Side-chain preferences of an antibody Fv modelled against a small ubiquitin-related modifier

The target is a small ubiquitin-related modifier (SUMO) from Thalictroideae: MSTVSKRKRGEDSKETSMNHPNHVNLKVKGLDGTEVCYRVKRNLPLGQLLNTYCERQSLEFKTVAFLLNGKRIKERHTPAQLHMEDGDEIDAMLHQGGGGPEV

The starting antibody Fv is: VH: EVQLAESGGGLVQPGGSLRLSCAASGFTFSSYVMHWVRQVTGNGLEWVSTILLGGKTFYSDSVKGRFTVSRENAKNALFLQINGLRAGDTAVYYCARGPLKQPLVFDLWGRGTLVTVSS VL: DIQMTQSPSSLSASLGDRVTITCRASQTVESYLNWYQQKPGKAPKLLIYGASTLQIGVPSRFSGSGSGTDFTLTISSLQPEDFATYYCQQTYGGPATTFGQGTRLEIK

In silico complex, binder last:
Amino acid sequence: MSTVSKRKRGEDSKETSMNHPNHVNLKVKGLDGTEVCYRVKRNLPLGQLLNTYCERQSLEFKTVAFLLNGKRIKERHTPAQLHMEDGDEIDAMLHQGGGGPEV
Amino acid sequence: EVQLAESGGGLVQPGGSLRLSCAASGFTFSSYVMHWVRQVTGNGLEWVSTILLGGKTFYSDSVKGRFTVSRENAKNALFLQINGLRAGDTAVYYCARGPLKQPLVFDLWGRGTLVTVSS
Amino acid sequence: DIQMTQSPSSLSASLGDRVTITCRASQTVESYLNWYQQKPGKAPKLLIYGASTLQIGVPSRFSGSGSGTDFTLTISSLQPEDFATYYCQQTYGGPATTFGQGTRLEIK
């Protein structure tokens, strides 16, 4: 996964004309409004992106619901299956179940 | 005291509009996800809309395009603009809050405000 | 959409009875299932979240169980103040949560 990509300078100006339909630039937006941008292949499952986001945010994967246009998405979904386009946003919402000692 | 209080309901003709308000007190409003839920007389509860801390909004299919949820965190207030009202929108409208880690667990509700759409 | 079906739609029971209300989801909601109590003229009150976690301040005679598609709310010894309508809510699918149609509990 090329994957968690903060913009590389210089490379962007050449690769923009080469942004072929094999890849899509996505944003994951947390509840606090922070965004992390990713470039992913359209036909690969989102699972690695979603887990990578949780790891970088120090969140346990199972405590987060990821939403596209308000609908929960899962690890097995691909950007192509979800008809995602460049700039599409995935919302990350905390979504803990019950039962913890402190909940 | 921790509470939510809705206002702005009333009688309205089909096609009309109302602006519902929900005043929050006794807690840090800006730290909660907020919701609108309605209840048709004699029937169950229906989720209407959700607004996240940062202002991202979600709507049920039955109200999408007609209703707009907003919040003013500095005023501890939640709003629902309801347009294009139909007989099926007649209901008691509740605001509810969801804590950050369990946003869809509605742990505090207001007493509701009645919207009646006359035909 | 995930549909929630409660059973029974209404029931009558005597004080001290053990009462069981069920909720069935049209597809798995794992444990993302909440229970609310609503008395006439009042707002709903959260009883249980995450299928089985009792909300603070709710009497211990209330309990919840289940996972997946089948869930149960139990009142172990019915009290006069338990006359109410009870609703389950799934929250698995995201903000578009759905509620059961309600179970009205009447005390004989």

The site combines strand residues Leu67, Met93 and Leu94 with a loop carrying Gly70, Lys71 and Arg72. Leu31 and Asp91 border it, and the tail from His95 onward extends it. Antibody residues are labelled heavy or light, and all others belong to the target; numbering is sequential along each chain. All structures and outcomes are computational predictions, untested by experiment. Each step mutates the parent, the best design so far.

The first step pairs light Tyr49Ser with light Gly93Phe and gives a large predicted loss. In the parent, light Tyr49, a framework residue, rests against Gly98, while light Gly93 in CDR-L3 skims Gly70, Lys71 and Arg72. The variant has no reliable pose, so lost tail packing and crowding at the loop are only possibilities.

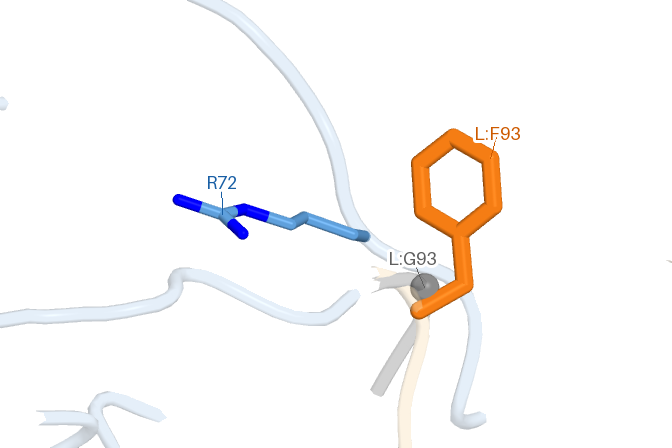
Light Gly93Phe is overlaid on the parent's pose near Arg72, with the old side chain gray, the new one orange and target residues blue. Throughout, dashed lines are the polar contacts of just the one model drawn; a bond that most other predictions lack is treated as absent in the text.

Heavy Leu52Tyr with light Gly93Val also brings a large predicted loss. Heavy Leu52 in CDR-H2 originally meets Leu31, a hydrophobic pairing. Both mutations add bulk, but the complex cannot be placed confidently and neither can be blamed alone.

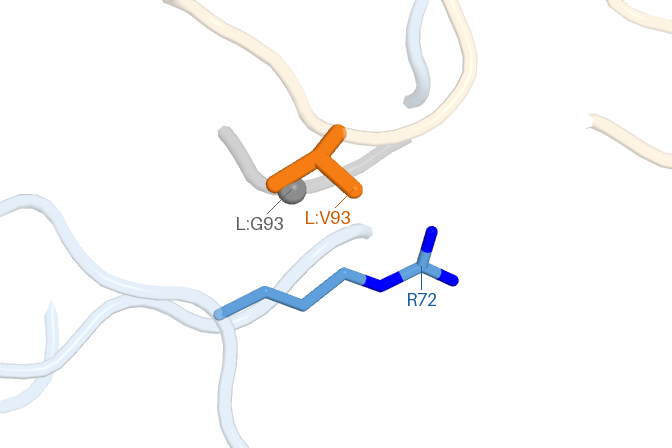
Light Gly93Val is shown beside Arg72.

Light Glu30Asp and light Tyr92Asp together yield a predicted gain and are carried forward. Light Tyr92 lay against Arg72 and hydrogen-bonded to Lys74; the aspartate forms salt bridges with both. Light residue 30 gives up a marginal contact with Lys74, and heavy Leu52 and Leu100 leave Leu31. Charge complementarity at light 92 is the likeliest explanation, although the pair is not separated.

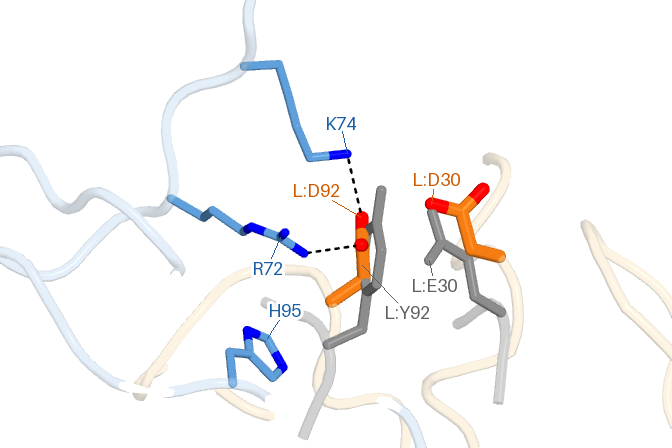
Light Tyr92Asp and Glu30Asp appear with target Arg72, Lys74 and His95.

For heavy Pro103Leu, the predicted loss is large. The CDR-H3 proline sits against Met93 and Leu94, whereas leucine keeps Met93 but shifts to His95. Heavy Leu100 loses Leu94 and heavy Leu104 loses Met93, though other contacts form. Proline's rigidity may hold its neighbours against the hydrophobic strand.

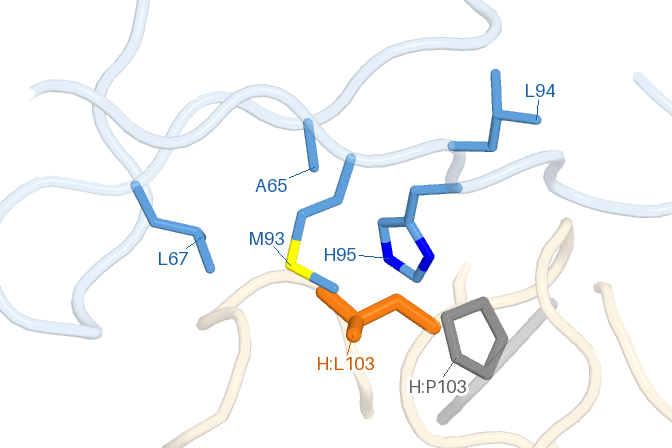
Heavy Pro103Leu is drawn with Met93, Leu94 and His95.

Combining light Gly94Leu and light Pro95Arg produces a large predicted loss. In the parent, light Pro95 covers Leu67, Gly70 and Met93, and light Gly94 grazes the site. No dependable pose emerges; added bulk, or a positive charge on a nonpolar patch beside basic residues, could be responsible.

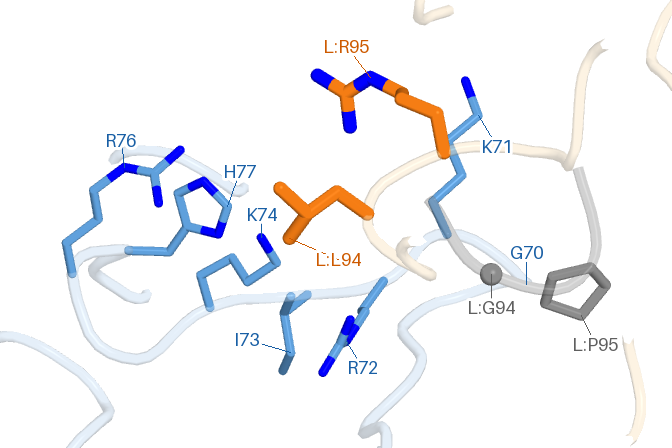
Light Gly94Leu and Pro95Arg are overlaid on the parent's pose near target Gly70, Lys71 and Arg72.

Heavy Pro103Gly with light Asp92Val leads to a large predicted loss. The step removes both the ring that meets Met93 and Leu94 and the charge that pairs with Arg72 and Lys74. Either could matter, and the uncertain pose cannot distinguish them.

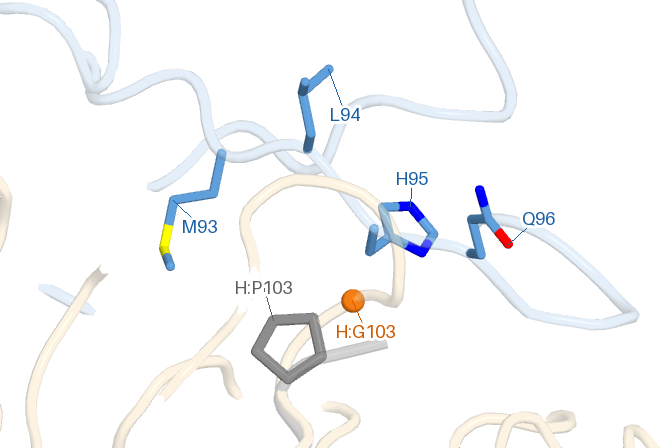
Heavy Pro103Gly is shown with Met93, Leu94, His95 and Gln96.

Heavy Leu104Pro alone incurs a large predicted loss. The leucine contacts Met93, and the variant lacks a trustworthy pose. Proline shortens the side chain's reach and constrains the backbone, so it may both remove packing and distort CDR-H3.

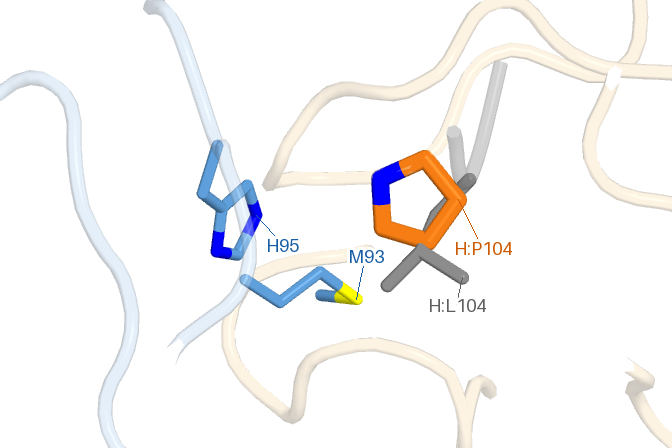
Heavy Leu104Pro is overlaid on the parent's pose beside Met93 and His95.

With light Thr53Ser and light Asp92Ser, there is again a large predicted loss. Light residue 53 in CDR-L2 goes from brushing the tail to hydrogen-bonding with the Gly99 backbone. Light Ser92 makes a backbone hydrogen bond to Arg72, but the salt bridges vanish and heavy-chain packing shifts. This supports, without proving, the value of an acid at light 92.

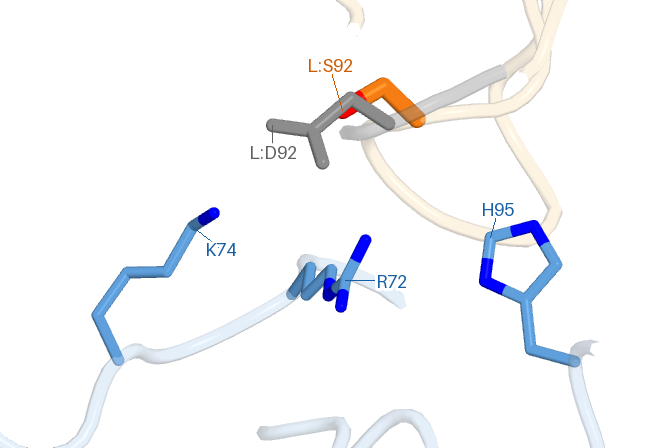
Light Asp92Ser appears with Arg72, Lys74 and His95.

Light Pro95Asn results in a large predicted loss. Asparagine gains a backbone-to-backbone hydrogen bond with Gly70 but surrenders the proline's packing against Leu67, Gly70 and Met93. Heavy-chain contacts with Leu67 and Leu94 also disappear. A polar amide seems a poor cover for this patch.

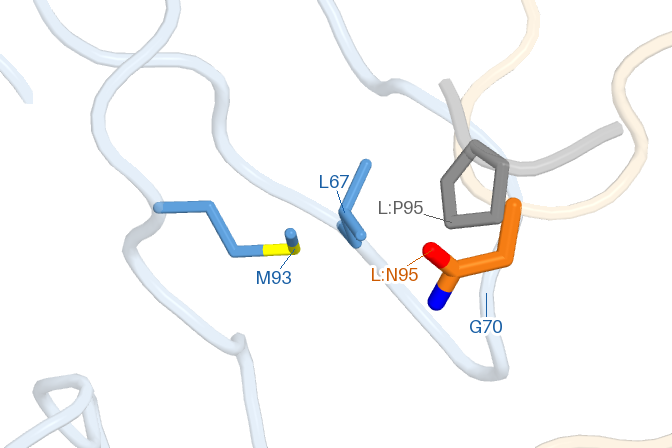
Light Pro95Asn is drawn with Leu67, Gly70 and Met93.

Heavy Gly54Tyr and light Ala96His give a predicted gain, making this variant the parent. Where glycine had no stable contact, heavy Tyr54 in CDR-H2 lies against Asp32 and Gly33 and hydrogen-bonds to Asp91. Light His96 settles against Gly70 and Lys71, whereas alanine scarcely reached Gly70. Both enlarge the interface, so this step alone credits neither.

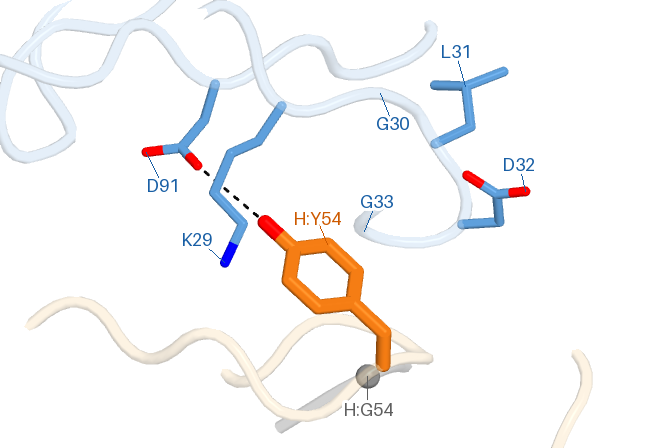
Heavy Gly54Tyr is shown with Asp32, Gly33 and Asp91.

Light Tyr32Asn causes a large predicted loss. The CDR-L1 tyrosine lies along His95 and Gly97 and hydrogen-bonds to the His95 backbone. Asparagine still contacts and bonds to His95 but misses Gly97, and heavy Lys101 loses its backbone bond with Gln96. The aromatic ring probably helps position the tail.

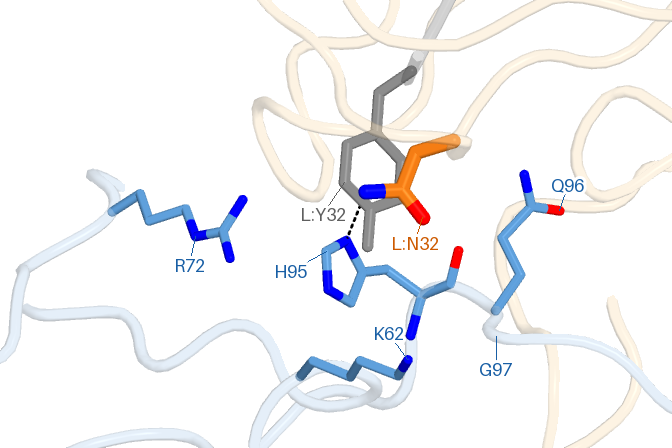
Light Tyr32Asn appears with His95, Gln96 and Gly97.

When light Gly93Ala accompanies light Gly94Lys, the predicted loss is large. In the parent, light Gly93 shares a backbone hydrogen bond with Arg72, and light Gly94 lightly touches Leu67, Gly70 and Arg72. The new pose is unreliable. Lysine could be repelled by Arg72, or the loop may need a conformation that glycine permits.

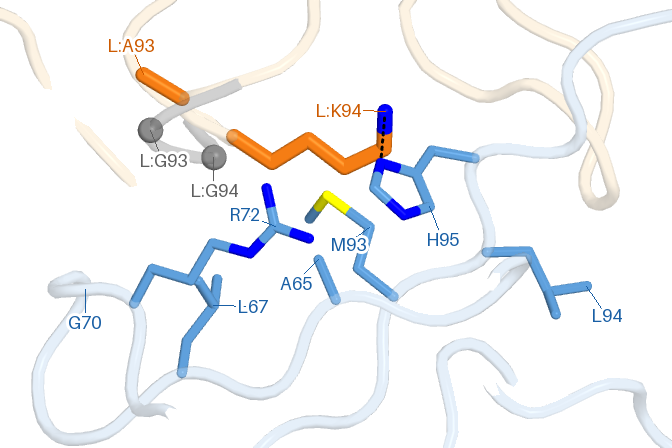
Light Gly93Ala and Gly94Lys are drawn with target Leu67, Gly70 and Arg72.

Light Pro95Leu delivers a predicted gain and is retained. Leucine preserves the packing against Leu67 and Gly70 and adds a backbone-to-backbone hydrogen bond with Gly70. Asparagine made that bond too, which suggests that it helps only when nonpolar packing survives. Elsewhere, heavy Tyr54 trades its Asp91 bond for contact with Lys29, and heavy Phe58 and Leu100 leave Leu67 and Leu94, respectively.

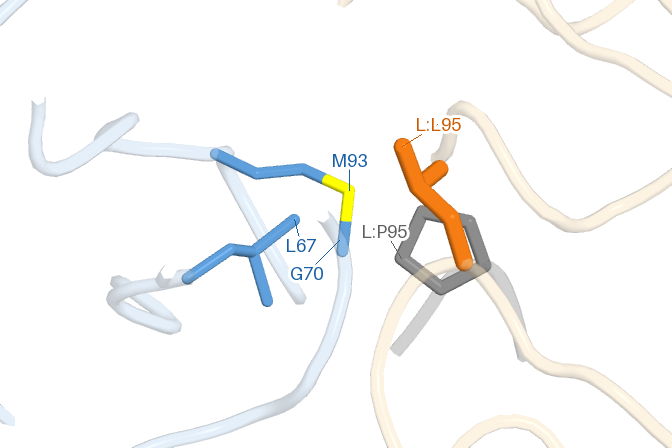
Light Pro95Leu is shown with Leu67, Gly70 and Met93.

The reversion heavy Tyr54Gly registers a predicted loss. Tyrosine spans Lys29, Leu31, Asp32 and Gly33, none of which glycine holds. New contacts elsewhere, with Gln96 and Met93, evidently do not compensate. This single mutation isolates a contribution from the tyrosine, plausibly through its broad packing surface.

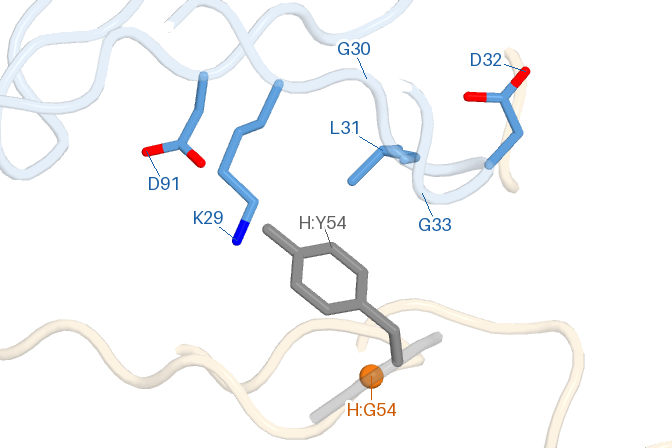
Heavy Tyr54Gly appears with Lys29, Leu31, Asp32 and Gly33.

Light Gly93Ser with light His96Ala leaves the prediction essentially unchanged, and the parent stays. Serine keeps the backbone bond with Arg72, while alanine gives up most of the histidine's contact with Gly70 and Lys71. Unless the effects cancel, light His96 adds little, pointing to heavy Tyr54 as the main source of their earlier joint gain.

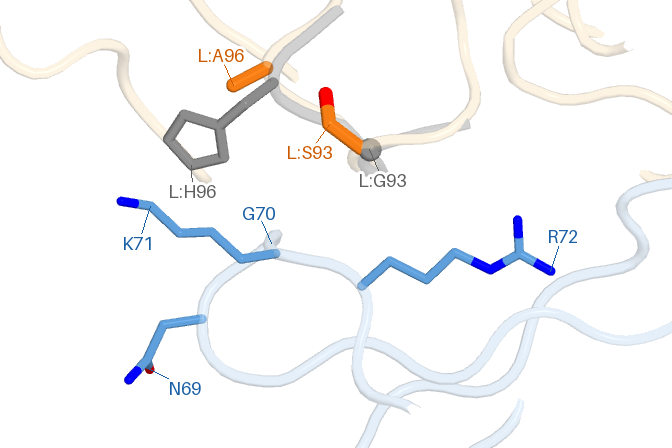
Light Gly93Ser and His96Ala are drawn with target Gly70, Lys71 and Arg72.

Light Gly93Asp is predicted to be about neutral and is not kept. It exchanges the backbone bond with Arg72 for a salt bridge with Lys71, which light Asp1 also engages, while light His96 leaves Gly70. The new charge pairs may simply offset what is lost.

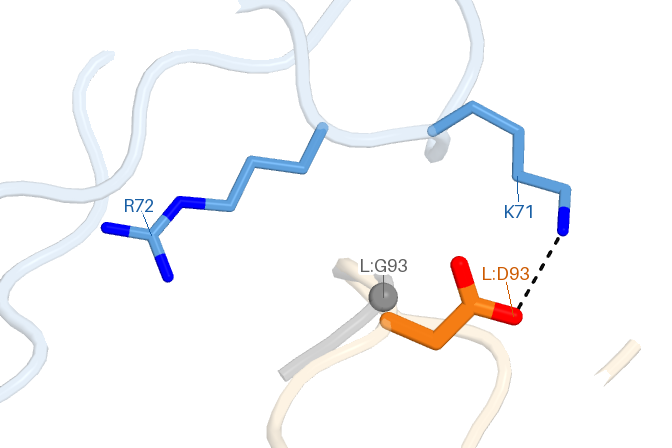
Light Gly93Asp is shown with Lys71 and Arg72.

The best design carries heavy Gly54Tyr and light Glu30Asp, Tyr92Asp, Pro95Leu and Ala96His. It has a confidently modelled interface and a large predicted gain over the start. Its sequence is: VH: EVQLAESGGGLVQPGGSLRLSCAASGFTFSSYVMHWVRQVTGNGLEWVSTILLYGKTFYSDSVKGRFTVSRENAKNALFLQINGLRAGDTAVYYCARGPLKQPLVFDLWGRGTLVTVSS VL: DIQMTQSPSSLSASLGDRVTITCRASQTVDSYLNWYQQKPGKAPKLLIYGASTLQIGVPSRFSGSGSGTDFTLTISSLQPEDFATYYCQQTDGGLHTTFGQGTRLEIK

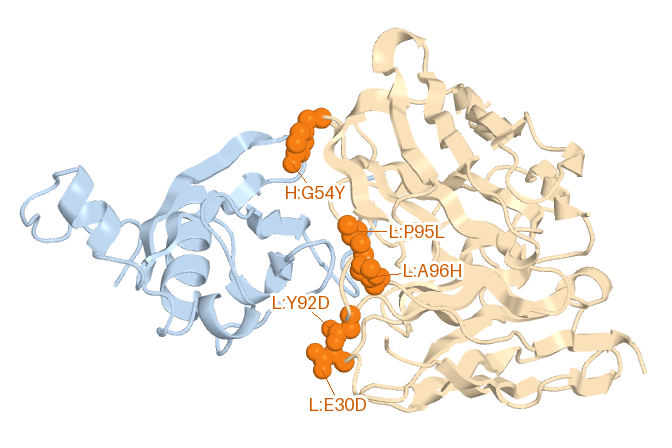
The final complex shows the target in pale blue and the antibody in pale orange, with side chains that differ from the start as orange spheres.

Against this target, the predictions favor nonpolar cover for Leu67 and Met93, supplied by leucine at light 95, proline at heavy 103 and leucine at heavy 104. They favor an acid at light 92 facing Arg72, and tyrosines at light 32 along the tail and at heavy 54 over Lys29 to Gly33. Heavy Lys56 pairs with Glu89 and Asp91 in the model, though it is never varied. Light 96 appears permissive, and light 93 accepts serine or aspartate without benefit.

The predictions disfavor a polar side chain at light 95, a small one at light 32 or heavy 54, and disturbance of heavy Pro103 or Leu104. On the weaker evidence of paired mutations, they also disfavor removing the charge at light 92, placing bulky hydrophobic residues at light 93, and replacing light Gly94 with a large side chain.